# A nanobody against GPN-loop GTPase 3

The target was GPN-loop GTPase 3 from Mesangiospermae.

Target sequence: MGYAQLVIGPAGSGKSTYCSSLYQHCETVGRTIHMVNLDPAAEHFSYPVSTDIRELISLDDVMEELGMGPNGGLIYCMEHLEDNLDDWLDEQLEGYLDDDYLVFDCPGNFLYSCLCVLNVVVGYVELDYYSYHTWP

Starting nanobody, numbered sequentially along the chain: EVQLVESGGGLVQPGGSLRLSCAASDYPFEFPGNGWYRQAPGKGREFVAAILRRGNPIYADSVKGRFTISRDNSKNTVYLQMNSLRAEDTAVYYCAAHDPSRPSSSYWGQGTQVTVSS

Predicted structure:
Amino acid sequence: MGYAQLVIGPAGSGKSTYCSSLYQHCETVGRTIHMVNLDPAAEHFSYPVSTDIRELISLDDVMEELGMGPNGGLIYCMEHLEDNLDDWLDEQLEGYLDDDYLVFDCPGNFLYSCLCVLNVVVGYVELDYYSYHTWP
Amino acid sequence: EVQLVESGGGLVQPGGSLRLSCAASDYPFEFPGNGWYRQAPGKGREFVAAILRRGNPIYADSVKGRFTISRDNSKNTVYLQMNSLRAEDTAVYYCAAHDPSRPSSSYWGQGTQVTVSS
């Protein structure tokens, strides 16, 4: 059973800076760390992303393909994630070792639909990993 | 094979109302992305409204407050109530459904004409 950290917080809380600093520290001390993006609306990362939710669904693709605005598109993404995220995580994270360290950069929006997705992520991680939550 | 059939279009005066229906066959009623698009003469197809699997409605800014989308899962039908119609609402209205298990798969009806004219 591996270890996982869920980085949780609203937009502007320093979540991406925390994840970047953690990645840099692990690089310096030679600790392997796997960064996981769980925000379908993410634009830029200051750290390498090993697993990216935007391959399952991205806000940009929803807006382009379905013609929805940013708010409606985000709701669409979150309903899709609520239904598919656990199976997708199983598939993407298959084969990690017991000493692997995963950091999940969780969506920063606490709208009702985002909270449902966060609950799926927490449930998935607690079944398969020794885990803890970080609010920067 | 998924088939979508629109109905309820017609000619109406400005300020009037119409209700569009989209009945689906061979389409699981739980699929998200059931919605309406429209195409006016000489223009591209534009998004109008959608109702998501959990019932959340999404509207284009141009129709908010005037149009209401709803769904009856027992009849596998989506409705668009159009109130306070304006001349710029004149278009062919298309029903669409998106299969989330096949992200690039979209199904379209043949369209129903809505004309708003004095």

All the structures and binding effects here were computed, and none was measured.

## L to F at position 52

Our first swap, L to F at binder position 52, was worth a look because it left predicted binding about unchanged. In CDR2, L52 lay against the target's I75, Y76 and E79. The ring kept those neighbours and reached M68 and G72 too. Nearby, the binder's R53 gained contacts while its R54 lost some, so gains and losses may have cancelled. The starting design remained the reference.

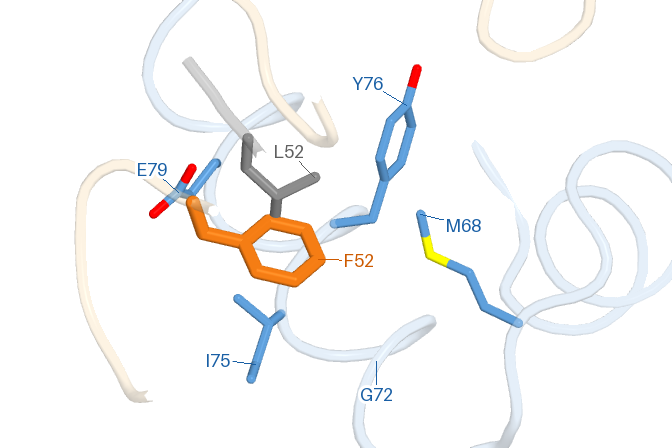
L to F at binder position 52, old side chain gray and new orange, with target M68, G72, I75, Y76 and E79 in blue. Dashes in these pictures mark polar contacts in a single prediction; the text goes by what most predictions agree on, which may be fewer bonds.

## L to K at position 52

Against the reference, L to K at position 52 was predicted to make a far poorer binder. This mutant could not be placed reliably on the target, so we could only infer why. Even with the target's acidic E79 nearby, a charge probably sat badly against I75 and Y76.

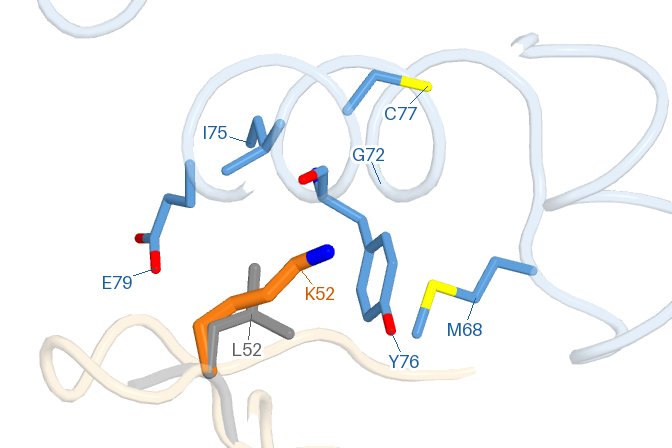
L to K at position 52, overlaid on the earlier pose, near target I75, Y76 and E79.

## R to S at position 54

We introduced R to S at position 54, and what we got was a decline in predicted binding. The binder's R54, in CDR2, had formed salt bridges with the target's E82 and D83 and a backbone hydrogen bond to E79. The mutant's pose was uncertain, but a short, neutral serine could not supply those charge pairs.

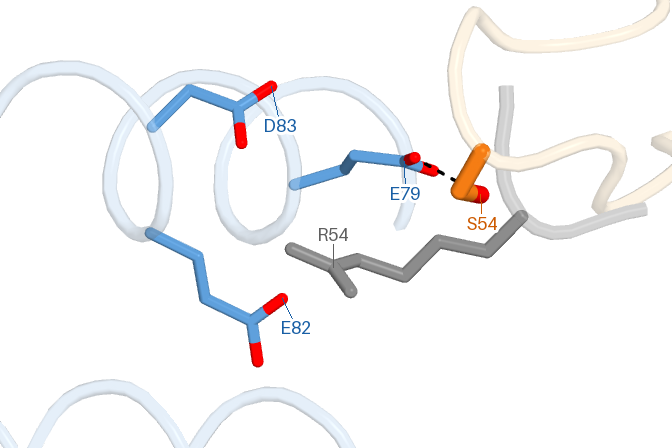
R to S at position 54, beside target E79, E82 and D83.

## P to L at position 32 and R to L at position 54

With P to L at position 32 and R to L at position 54 in place, modelled binding was weaker than for the reference. No dependable pose emerged. The binder's P32, in CDR1, had made no lasting target contact, while leucine at 54 offered no charge to the target's acids. That seemed a plausible cause, though the swaps were not separated here.

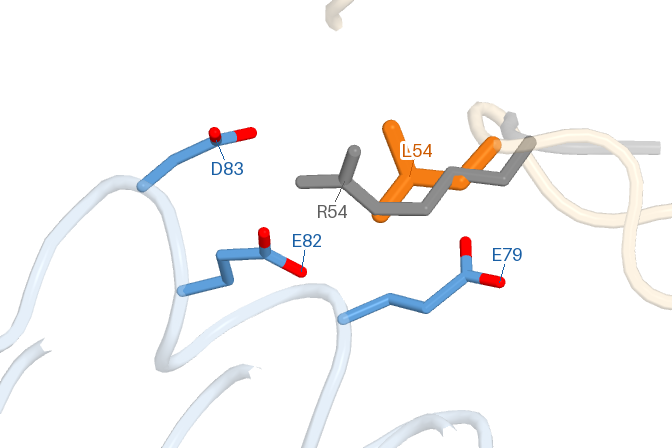
R to L at position 54, with target E79, E82 and D83.

## R to Q at position 54 and N to F at position 56

Provided R to Q at position 54 and N to F at position 56 were both present, the binder's predicted hold loosened sharply. Its N56, also in CDR2, had rested on the target's I75 and hydrogen-bonded to E79. Phenylalanine could not make that bond, and glutamine lacked arginine's charge. The pose was unresolved, and either swap could have contributed.

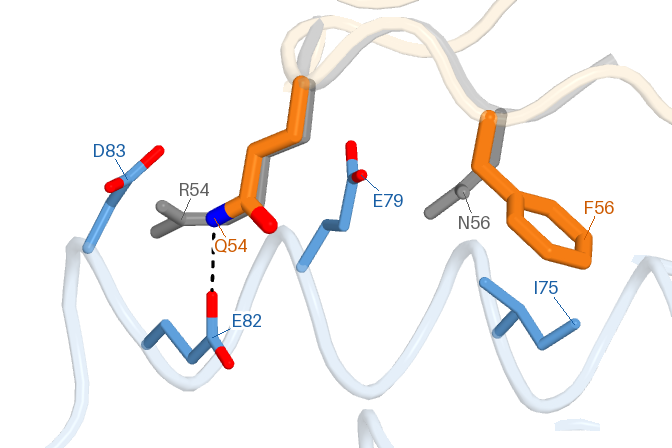
R to Q at position 54 and N to F at position 56, near target I75, E79, E82 and D83.

## I to S at position 58

I to S at position 58 was worth a look because it severely impaired computed binding. The binder's I58, in CDR2, had covered the target's M68 and G72. With no trustworthy pose, our inference was that small, polar serine left this nonpolar surface poorly covered.

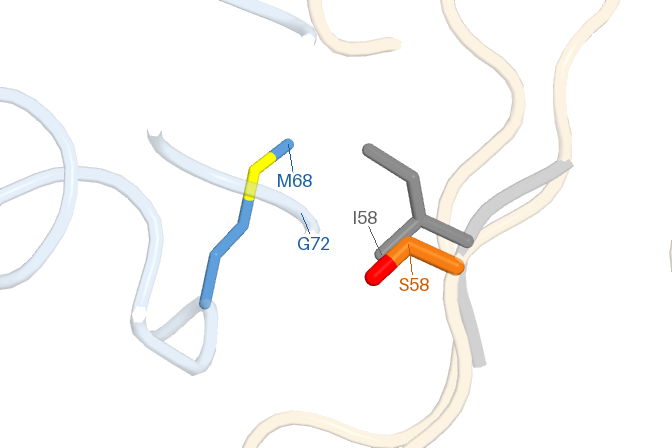
I to S at position 58, beside target M68 and G72.

## L to V at position 52

Compared with the reference, L to V at position 52 gave a much poorer binder in the prediction, and no settled pose. Valine is hydrophobic too, but shorter and branched closer to the backbone. Since phenylalanine had been tolerated, reaching the target's I75 and Y76 seemed to matter as well as being nonpolar.

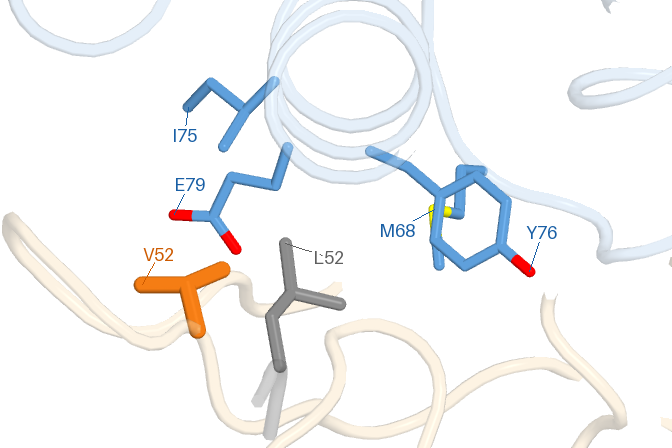
L to V at position 52, with target M68, I75, Y76 and E79.

## P to T at position 32

When we introduced P to T at position 32, predicted binding declined. The binder's proline had no persistent partner on the target, and the mutant's placement was unclear, so the contacts did not explain this result.

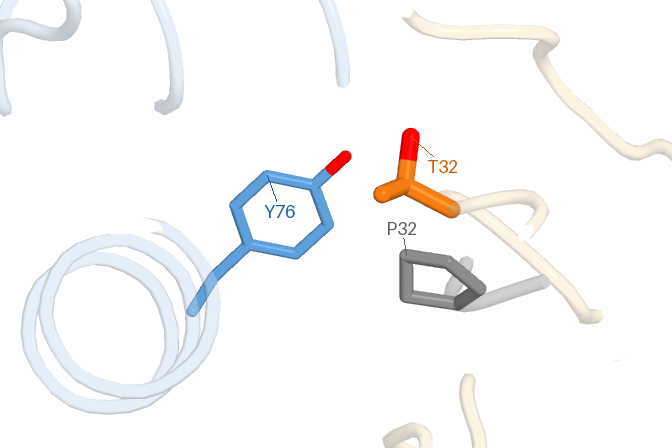
P to T at position 32, overlaid on the earlier pose, with target Y76.

## L to G at position 52

With L to G at position 52, computed binding was far weaker than for the reference. No firm pose was found. Glycine removed the side chain that had met the target's I75, Y76 and E79, which fitted the idea that this site needed nonpolar bulk.

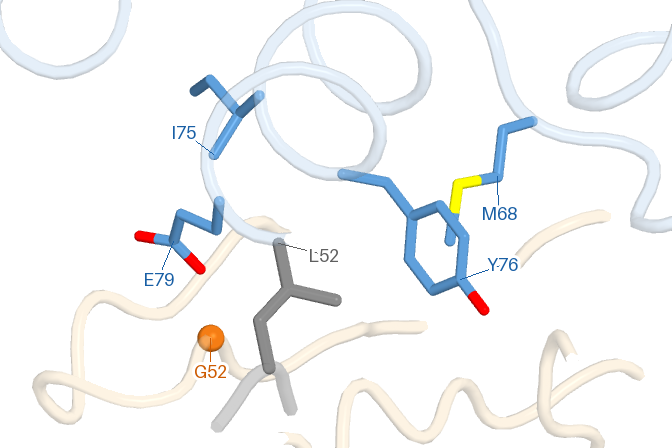
L to G at position 52, near target M68, I75, Y76 and E79.

## R to Y at position 54

Once R to Y at position 54 was present, the modelled hold loosened greatly, and the pose was uncertain. Tyrosine is large and can donate a hydrogen bond, but apparently neither property replaced a positive charge facing the target's E82 and D83. The starting design was still our reference.

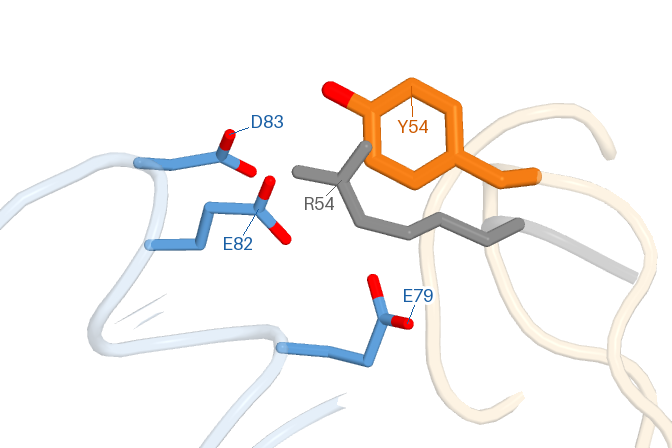
R to Y at position 54, beside target E79, E82 and D83.

## P to L at position 103

P to L at position 103 was worth a look because it improved predicted binding. In CDR3, the proline had only grazed the target's E65. Leucine settled against D61, V62, E65 and Y76, although the binder's N56 lost touch with I75. The longer side chain probably buried surface that proline had left open. This mutant became the reference.

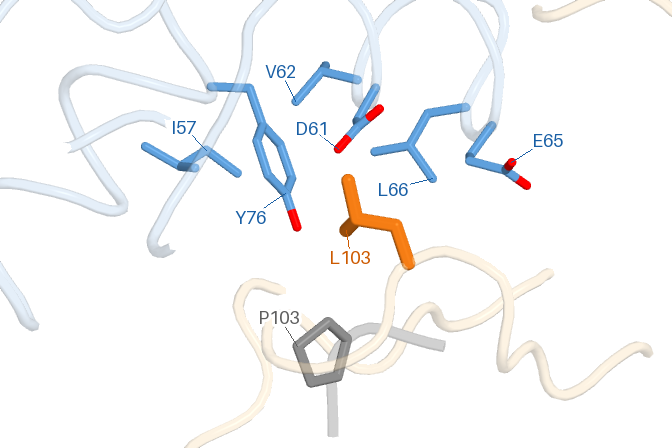
P to L at position 103, among the target's I57, D61, V62, E65, L66 and Y76.

## P to L at position 57

Against that reference, P to L at position 57 was predicted to make a better binder. This CDR2 proline had no regular target contact, and leucine merely brushed the target's I75. The binder's neighbouring N56, however, regained its packing on I75, so freeing the backbone from proline may have helped indirectly. We carried both leucines forward in the new reference.

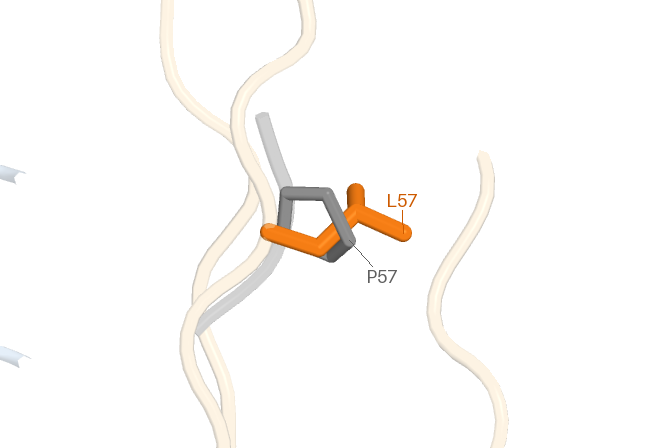
P to L at position 57, with no target residue close enough to draw.

## P to I at position 28 and P to L at position 32

We introduced P to I at position 28 and P to L at position 32, and got no real shift in computed binding. Neither CDR1 position engaged the target steadily, before or after, so the new side chains presumably had little to offer. The reference stayed.

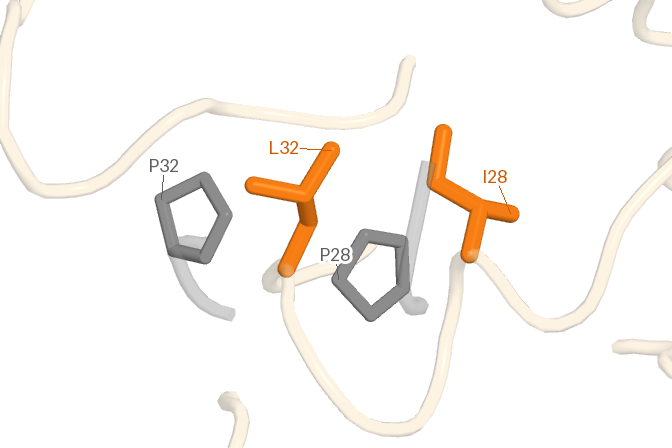
P to I at position 28 and P to L at position 32, with no target residue near enough to show.

## P to L at position 32

With only P to L at position 32 added, predicted binding was about the same as for the reference. The leucine found no stable target partner, and the binder's L52 slipped off the target's I75 at no evident cost. We did not keep the swap. Its neutrality hinted that position 54 explained the earlier decline with leucines at 32 and 54, though the background had since changed.

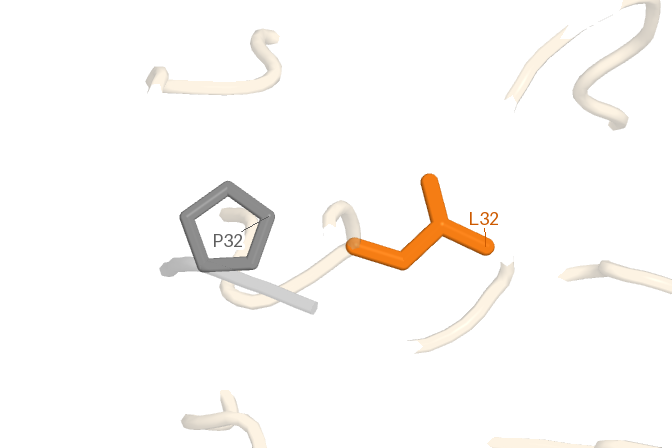
P to L at position 32, with the old binder overlaid on the new pose and no target residue in range.

## P to F at position 32 and S to I at position 106

Provided P to F at position 32 and S to I at position 106 were present, the predicted hold tightened. Position 32 still made no steady contact. In CDR3, S106 had made none either, but isoleucine now leaned on the target's L66, a natural nonpolar pairing. The binder's H98 gained packing and a hydrogen bond with the target's Y76, while its L52 left I75. The contacts pointed toward CDR3, but neither swap was tested alone, so both entered the new reference with shared credit.

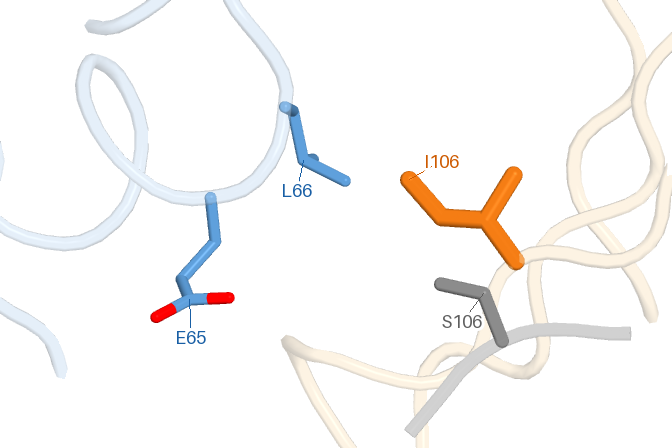
S to I at position 106, beside target E65 and L66.

## R to K at position 54

R to K at position 54 was worth a look because it hardly moved modelled binding. Lysine kept the backbone hydrogen bond to the target's E79, the packing on E79 and E82, and the salt bridge to D83, losing the one to E82. Every uncharged replacement here had come with a predicted decline, so positive charge seemed to be what mattered. The reference kept its arginine.

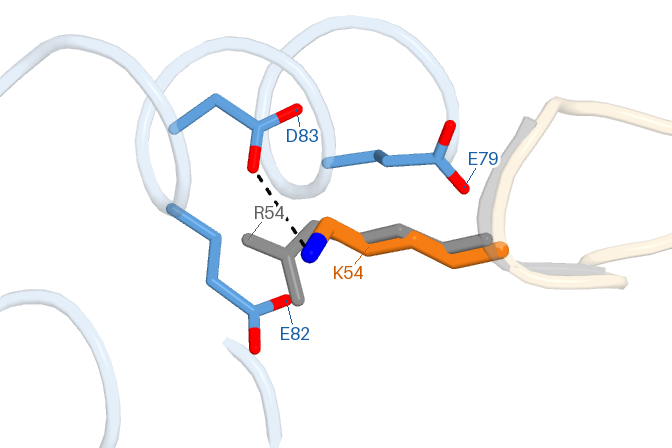
R to K at position 54, with target E79, E82 and D83.

## The final design

The best design carried P to F at position 32, P to L at positions 57 and 103, and S to I at position 106. It was predicted to bind far better than the start, with moderate confidence in the modelled interface.

Final sequence: EVQLVESGGGLVQPGGSLRLSCAASDYPFEFFGNGWYRQAPGKGREFVAAILRRGNLIYADSVKGRFTISRDNSKNTVYLQMNSLRAEDTAVYYCAAHDPSRLSSIYWGQGTQVTVSS

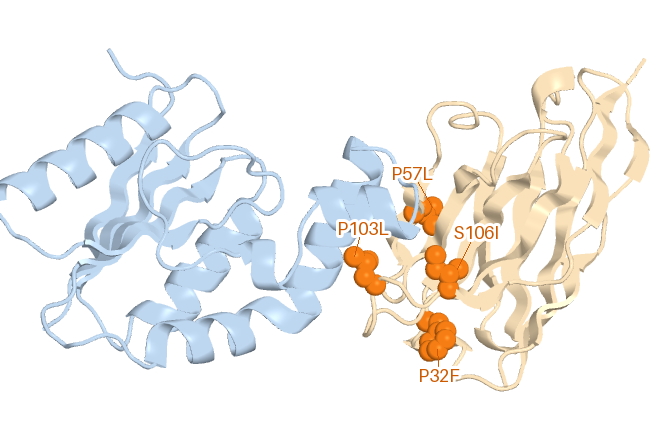
The whole final complex, target pale blue and binder pale orange, with side chains changed from the start as orange spheres.

So what did this target want from a binder? The predictions favored nonpolar cover for its helical face and adjoining loop: leucine or phenylalanine at binder position 52 against target Y76, isoleucine at 58 over M68 and G72, and leucine at 103 against V62, L66 and Y76. The binder's framework Y37 and F47 covered the target's L66 to M68, with its H98 and I106 also on L66, though none of these was tested individually.

At the target's acidic E79, E82 and D83, the predictions favored arginine or lysine at binder position 54, in designs that retained R53 and a hydrogen-bonding N56. They also preferred leucine to proline at 57. They argued against a short or positively charged residue at 52, an uncharged one at 54, serine at 58 and threonine at 32.